Side-chain replacements in a minibinder for a cupin domain

The target is a cupin domain from Burkholderiales.

Target sequence: MNPQPLHDGSAALHLNDTCVFLARDGTVRSYAKTAEILRKSGSDPELADGRMLAMFQVSGPHDVHYPTWEMHPDGDELLILASGSLSVEVRDGPTVRSARLPAQAAFVVPAAQWHRLIVHEPSVLIAITPRRNTVHQNWEEETRPAD

Starting binder sequence: MTRLEELEEQLKELEKKFDKLEEKYKKMKKKGKNPFNSKGEIDRLIDEYDKVLQEKNEEEKKQ

A model of the two together, with the target as the first chain:
Amino acid sequence: MNPQPLHDGSAALHLNDTCVFLARDGTVRSYAKTAEILRKSGSDPELADGRMLAMFQVSGPHDVHYPTWEMHPDGDELLILASGSLSVEVRDGPTVRSARLPAQAAFVVPAAQWHRLIVHEPSVLIAITPRRNTVHQNWEEETRPAD
Amino acid sequence: MTRLEELEEQLKELEKKFDKLEEKYKKMKKKGKNPFNSKGEIDRLIDEYDKVLQEKNEEEKKQ
Repeated sequence: MNPQPLHDGSAALHLNDTCVFLARDGTVRSYAKTAEILRKSGSDPELADGRMLAMFQVSGPHDVHYPTWEMHPDGDELLILASGSLSVEVRDGPTVRSARLPAQAAFVVPAAQWHRLIVHEPSVLIAITPRRNTVHQNWEEETRPAD
Repeated sequence: MTRLEELEEQLKELEKKFDKLEEKYKKMKKKGKNPFNSKGEIDRLIDEYDKVLQEKNEEEKKQ
């Protein structure tokens, strides 16, 4: 059983301390960022039904990915940069395409695309992620033939 | 050890990693710090837990 959601529309959510779940039916649920909620976020039917919205402060490679590609098969991911500068690198067969993501911009990572983030300066990133069935692949495996 | 027992042990080890992260989070929050500067580590734990849980559920169907 999940803990009680943080509020019912009576106060603002502080994204440094909360994660938000956007269900497919339009329901929005917020929870404190806890080990229990994070562990369940990709698998619990109530939480994994849609997308998780969370805010991160990222300053270097270990704050976004420890040399891995990430792929979300269950839907598109939306990345929003509130401040700073990142690049989004997307694997396209044997090549890697890179796109700059400046402050006040967004990038849509299509479902099932392998991607990684490159941090150019300290940044505030909001990720809206379909976590169910998300997989990681270390950098060495990027040379394997893709589907 | 059976495959199911191996998967259950893997889940227990992942739960220990989440517990350590929870302790780190409580300590950082008490000091007024942002506990989520390690997005990569958190994401990997979440996704690995989901993967092992799915494998366990599939293995149970073979029972």

All structures and binding effects here come from computational modelling of the interface, not from measurement.

1. Q: In the starting binder, our first reference, Lys29 grazes target Asp17 and Leu53 grazes target Ser43. Binder Asp50 rests on target Gly42 and Ser43 and hydrogen-bonds to the Asn133 backbone. Does K29L/D50G/L53A reduce binding?

A: Yes, it is predicted to, and the model cannot place this design reliably. Glycine may loosen the second helix, but the three replacements cannot be judged separately.

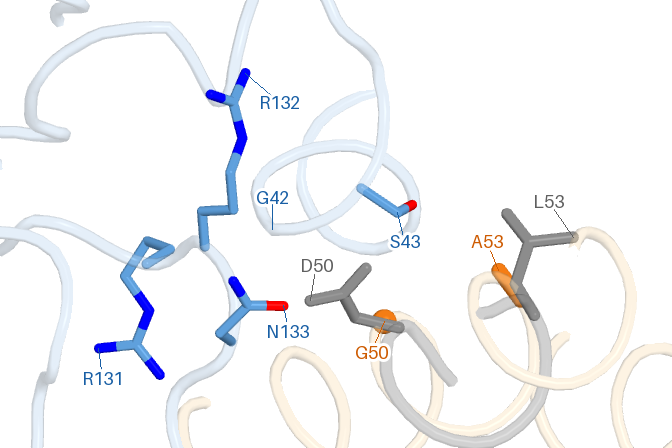
D50G/L53A near target Gly42, Ser43 and Asn133, with old side chains in gray, new ones in orange and target residues in blue. These views use one predicted model apiece and draw its polar contacts as dashes; the description keeps to bonds found in a majority of the models.

2. Q: Binder Phe18 lies against target Ala35, Leu38 and Arg39, Phe36 against target Lys33 and Leu38, and Asp50 against target Gly42, Ser43 and Asn133. Tell me if F18L/F36Y/D50L compromises binding.

A: Yes, predicted binding is compromised, and no trustworthy pose emerges. Leucine may cover the target helix less well than Phe18 does, though any of the replacements could be responsible.

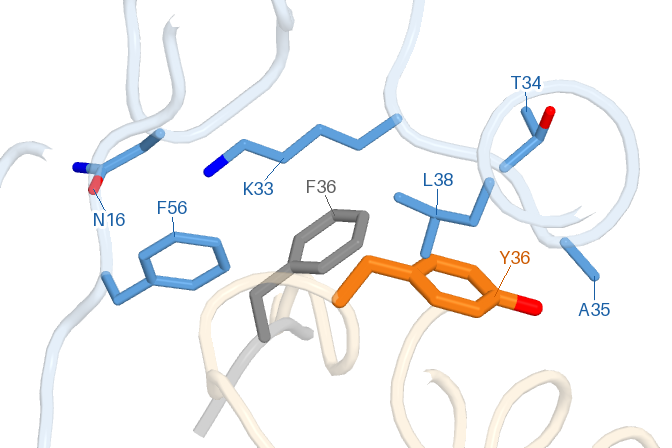
F36Y with target Lys33, Leu38 and Phe56.

3. Q: Arg44, in the binder's second helix, leans on target His136. Can you tell me whether binding gets worse or better with R44F?

A: Better, the model suggests, and this design becomes the reference. Phe44 keeps the His136 contact, while binder Pro35 gains target Asn16 and binder Ile46 gains target Arg131. An uncharged aromatic ring probably suits the histidine better than a flexible, charged chain.

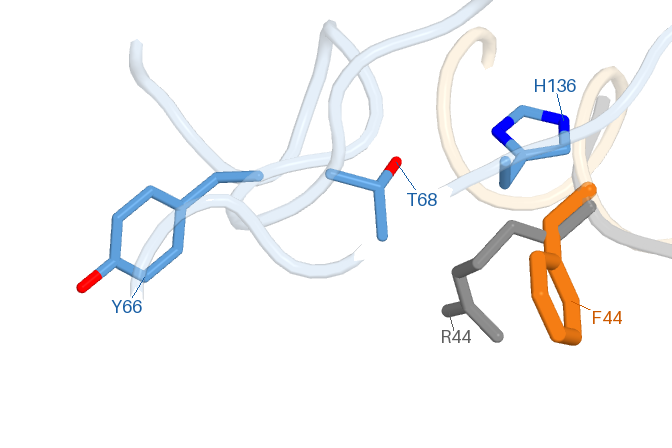
R44F with target Tyr66, Thr68 and His136.

4. Q: Binder Phe36 now touches target Asn16, Lys33, Met55 and Phe56. Binder Gly40 shares a backbone hydrogen bond with target Asp63, and Gln54 hydrogen-bonds to target Asn133. Would the binder bind better or worse after F36M/G40M/Q54N?

A: Worse, according to the prediction. Met36 touches target Met55 and Gln57, Met40 adds target His62 and His65, and both hydrogen bonds survive. These contacts single out no culprit.

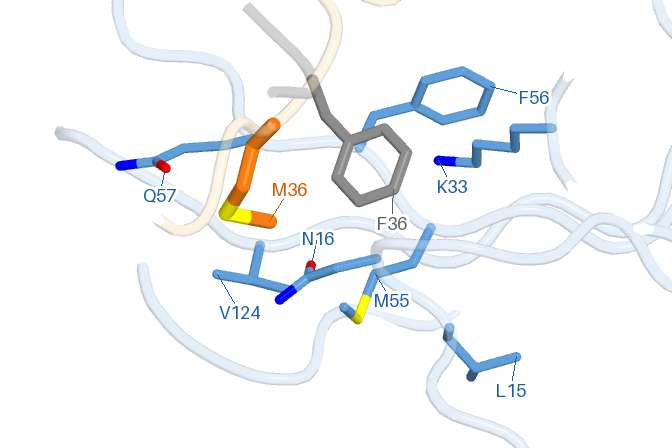
F36M with target Lys33, Met55, Phe56 and Gln57.

5. Q: Phe36, in the loop between the binder's helices, still meets target Asn16, Lys33, Met55 and Phe56. Does F36Y alone damage the interface?

A: No, predicted binding holds, and the reference stays. Tyr36 retains only target Lys33, and binder Ile46 loses target Arg131, which binder Lys39 now approaches despite their like charges. The ring's wider contacts therefore seem dispensable.

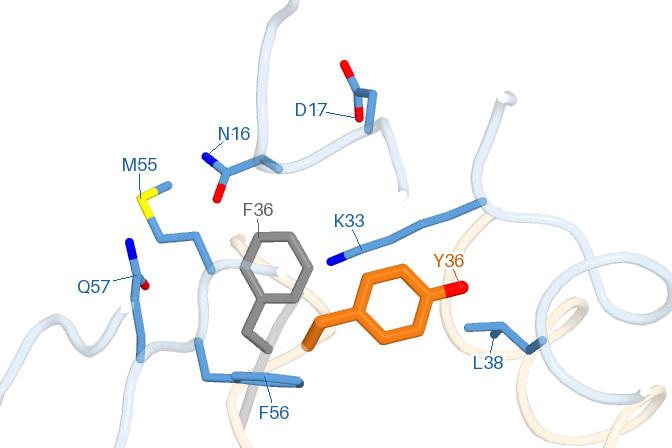
F36Y with target Asn16, Lys33, Met55 and Phe56.

6. Q: Ile46, in the binder's second helix, sits against target Leu38 and Arg131. Would the I46D variant be preferred over the reference for engaging the target?

A: No, the reference is predicted to bind far better, and the variant finds no dependable pose. Although aspartate could pair with arginine, burying its charge beside Leu38 probably costs too much.

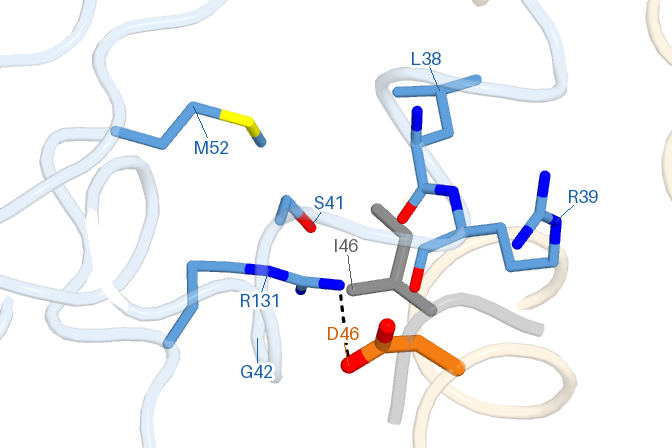
I46D with target Leu38 and Arg131.

7. Q: Asn34, in the binder's loop, hydrogen-bonds to target Gln57. Does N34H reduce binding?

A: No, computed binding is about the same, so Asn34 stays. His34 only brushes target Asn16 and Gln57, and binder Pro35 slips off Asn16. The lost hydrogen bond apparently contributes little.

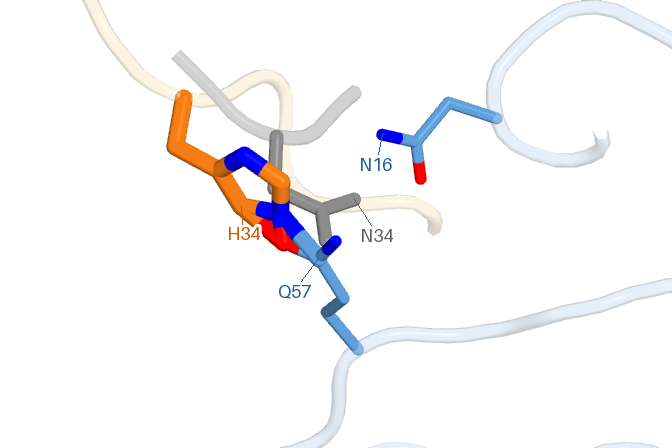
N34H with target Asn16 and Gln57.

8. Q: Asn37, also in the binder's loop, makes only slight contact with target Gln57. Tell me if N37W compromises binding.

A: It doesn't; it greatly strengthens predicted binding, giving a new reference. Trp37 spreads over target Lys33, Thr34 and Leu38, and binder Ile42 also reaches Leu38. Hydrogen bonds form from the binder's Pro35 backbone to target Asn16 and from its Glu48 to target His136, while Asp50 loses its bond to target Asn133. The large ring probably anchors the loop by covering nonpolar surface that asparagine left unused.

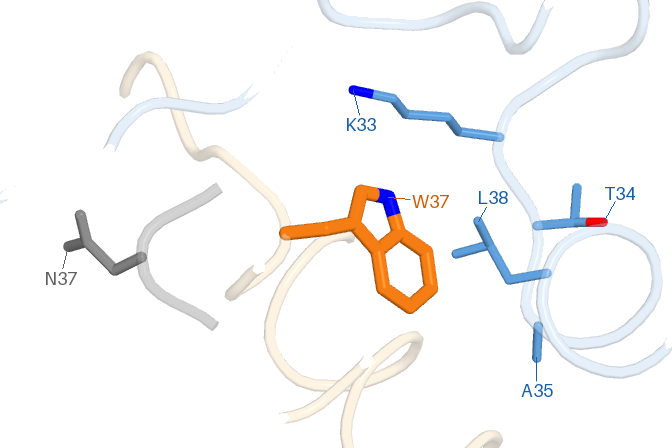
N37W with target Lys33, Thr34 and Leu38, the old binder overlaid on the new pose.

9. Q: Lys39, early in the binder's second helix, lies along target Phe56 and Leu125. Does binding get worse or better with K39E?

A: Much worse, the model indicates. Glu39 merely skims target His62 and His65. The salt bridge from binder Asp43 to target Arg131 disappears, as do the contacts of binder Asp47 with target Thr134 and binder Glu48 with target His136. Lysine's long hydrocarbon stem probably fits the nonpolar patch, and a negative charge may be unwelcome near target Asp63 and Glu70.

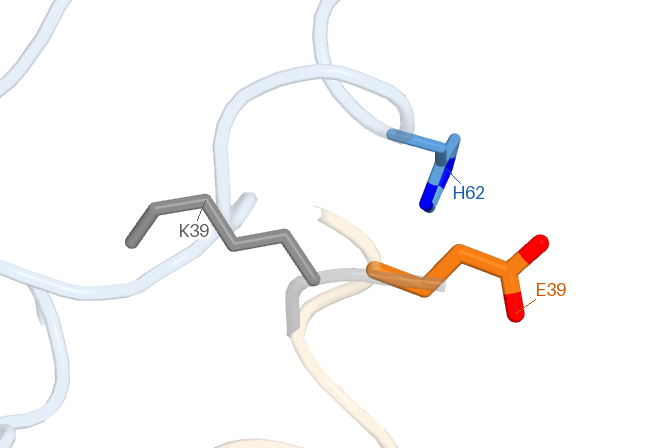
K39E with target His62, the old binder overlaid on the new pose.

10. Q: Binder Phe44 rests against target His136. Would the binder bind better or worse after F44H?

A: Worse, as modelled. His44 turns to target His65, hydrogen-bonding to its backbone and to Thr68. Binder Ser38 gains a bond to target Asp63, but binder Glu48 leaves His136. The new polar contacts apparently cannot make up for a more hydrophobic ring.

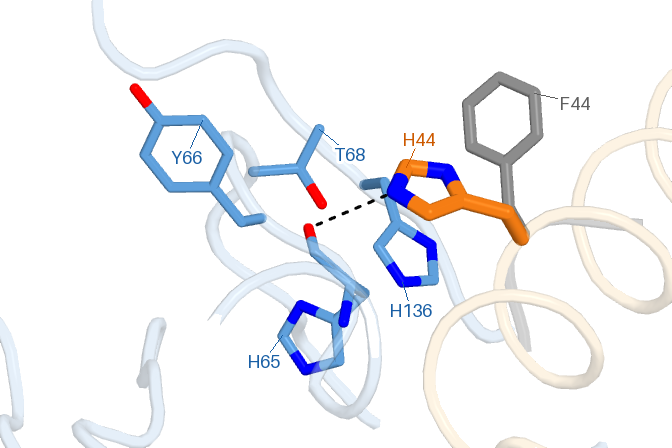
F44H with target His65, Thr68 and His136.

11. Q: With binder Phe44 still beside target His136, would you be able to tell me whether F44R, which restores the starting residue, damages the interface?

A: Yes, predicted binding suffers badly. Arg44 finds no lasting partner, and again binder Glu48 leaves His136 while Ser38 bonds to target Asp63. Phenylalanine beats arginine both with and without Trp37, suggesting a real preference for a hydrophobic ring.

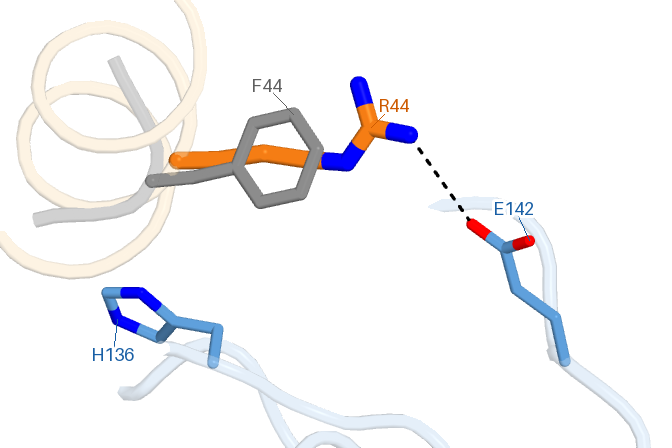
F44R with target His136 and Glu142.

12. Q: Since Trp37 arrived, the binder's Phe36 lies against target Gln57. Would F36S be preferred over the reference?

A: Yes, it is expected to bind better and becomes the reference. Ser36 still touches Gln57 and hydrogen-bonds to its backbone. The binder's Asn34 backbone also bonds to Gln57, and Asp50 regains target Asn133, although Glu48 loses target His136. A small polar residue probably lets the loop settle against this target strand.

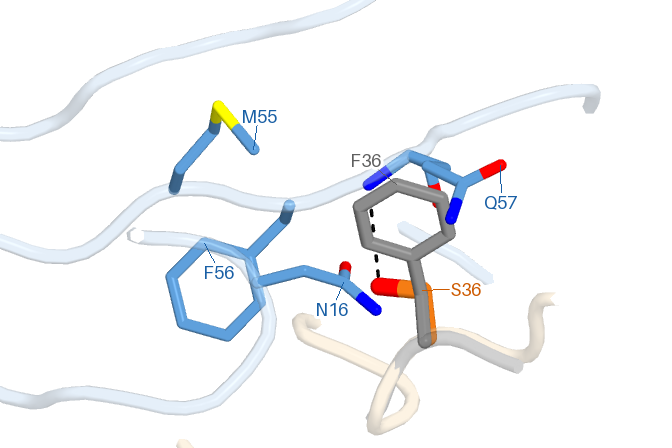
F36S with target Met55, Phe56 and Gln57.

13. Q: Ser38, at the end of the binder's loop, lightly touches target His62 and Asp63. Does S38P reduce binding?

A: No, binding holds in the model, and the reference is unchanged. Pro38 has no consistent target contact, and binder Asp50 loses its bond to target Asn133. Neither interaction seems essential.

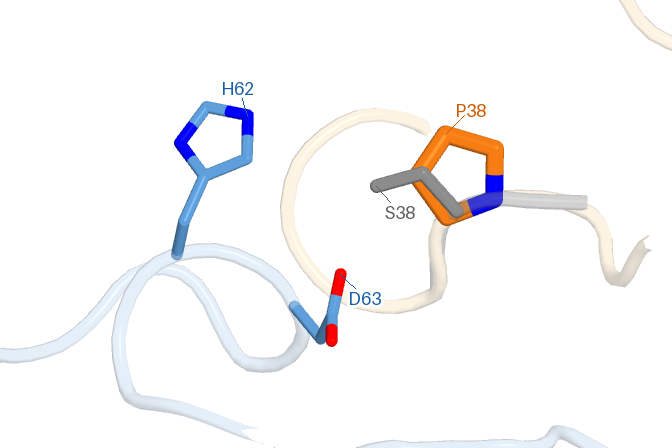
S38P with target His62 and Asp63.

14. Q: Binder Gly40 makes a backbone-to-backbone hydrogen bond with target Asp63. Tell me if G40A compromises binding.

A: No, predicted binding is intact but no better, so glycine stays. Ala40 keeps the bond and nestles against target Asp63, Val64 and His65, while binder Lys39 reaches target Val58. A methyl group appears to fit, though extra contacts need not bring a gain.

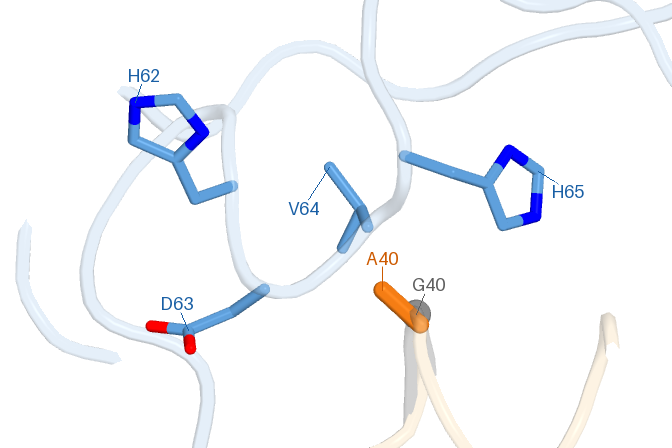
G40A with target Asp63, Val64 and His65.

15. Q: Binder Phe44 now only grazes target His136. Can you tell me whether binding gets worse or better with F44W?

A: Neither, by the prediction, and Phe44 remains. Trp44 touches His136 just as lightly. Either hydrophobic ring seems to serve, though such faint contact does not fully explain the position's importance.

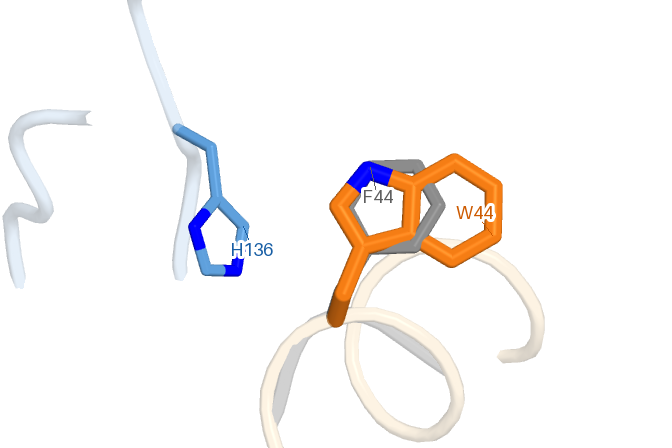
F44W with target His136.

16. Q: Binder Trp37 covers target Lys33, Thr34 and Leu38, and binder Ser38 brushes target His62 and Asp63. Binder Asp50 meets target Gly42, Ser43 and the Asn133 backbone. Would the binder bind better or worse after W37Y/S38N/D50A?

A: Better, the calculation says, and all three carry into the new reference. Tyr37 stays on target Lys33 and Leu38 and hydrogen-bonds to the Lys33 backbone. Asn38 bonds to target Asp63, and Ala50 rests on target Ser43. Binder Lys39 gains target Val58, while Gln54 loses its bond to target Asn133. The loop's new hydrogen bonds may help, but no single replacement can take the credit.

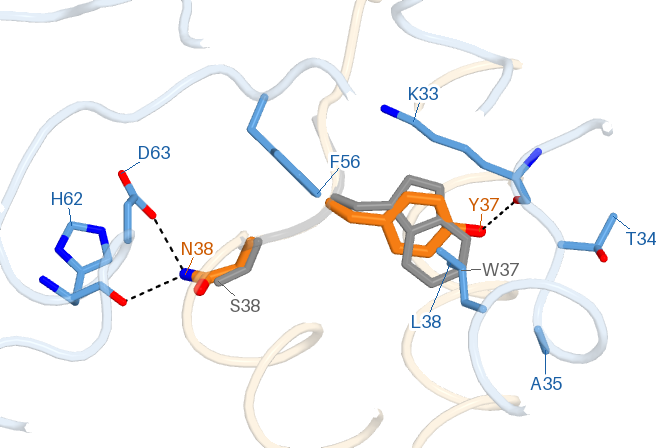
W37Y/S38N with target Lys33, Leu38 and Asp63.

17. Q: Tyr49, in the binder's second helix, lies against target Arg39. Does Y49E damage the interface?

A: Yes, binding is predicted to suffer, so Tyr49 stays. Glu49 still touches target Arg39 and forms a salt bridge with it, and the binder's Leu11 backbone bonds to the same arginine. However, binder Phe18 loses target Ala35, and Pro35 loses its bond to target Asn16. The ring probably supports the overall fit better than an exposed charge pair does.

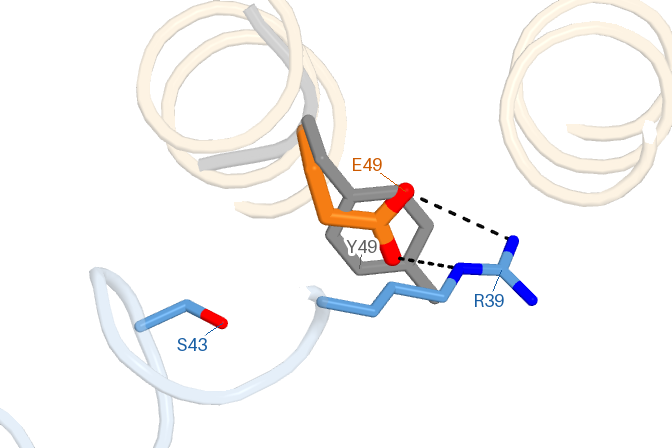
Y49E with target Arg39 and Ser43.

The best overall is design 16, carrying F36S/N37Y/S38N/R44F/D50A. Its interface is modelled with confidence, and it is predicted to bind far better than the starting binder.

Final binder sequence: MTRLEELEEQLKELEKKFDKLEEKYKKMKKKGKNPSYNKGEIDFLIDEYAKVLQEKNEEEKKQ

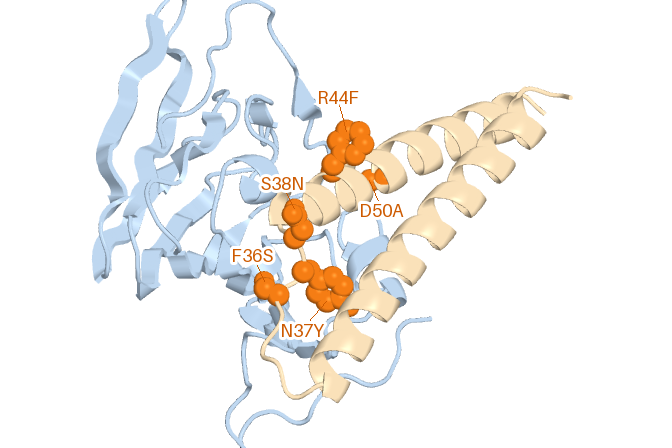
The final complex, with the target in pale blue, the binder in pale orange and side chains that differ from the start as orange spheres.

For this target, the predictions favor nonpolar coverage around its Leu38, supplied by an aromatic ring at binder position 37 together with Phe18, Ile42 and a hydrophobic residue at 46. They also favor the binder's Lys39 along target Phe56, Val58 and Leu125, phenylalanine or tryptophan at 44 near target His136, and tyrosine at 49 against target Arg39.

Once position 37 is aromatic, serine is favored over phenylalanine at 36, where it can bond to the target's Gln57 backbone. Binder Asp43 and Asp47 form salt bridges with target Arg131 in the final model, though neither is tested by replacement. Binder positions 34, 38 and 40 tolerate histidine, proline and alanine, respectively.

The predictions argue against acidic residues at binder positions 39, 46 and 49, and against arginine or histidine at 44. In particular, they discourage giving up a hydrophobic contact just to gain a hydrogen bond or salt bridge.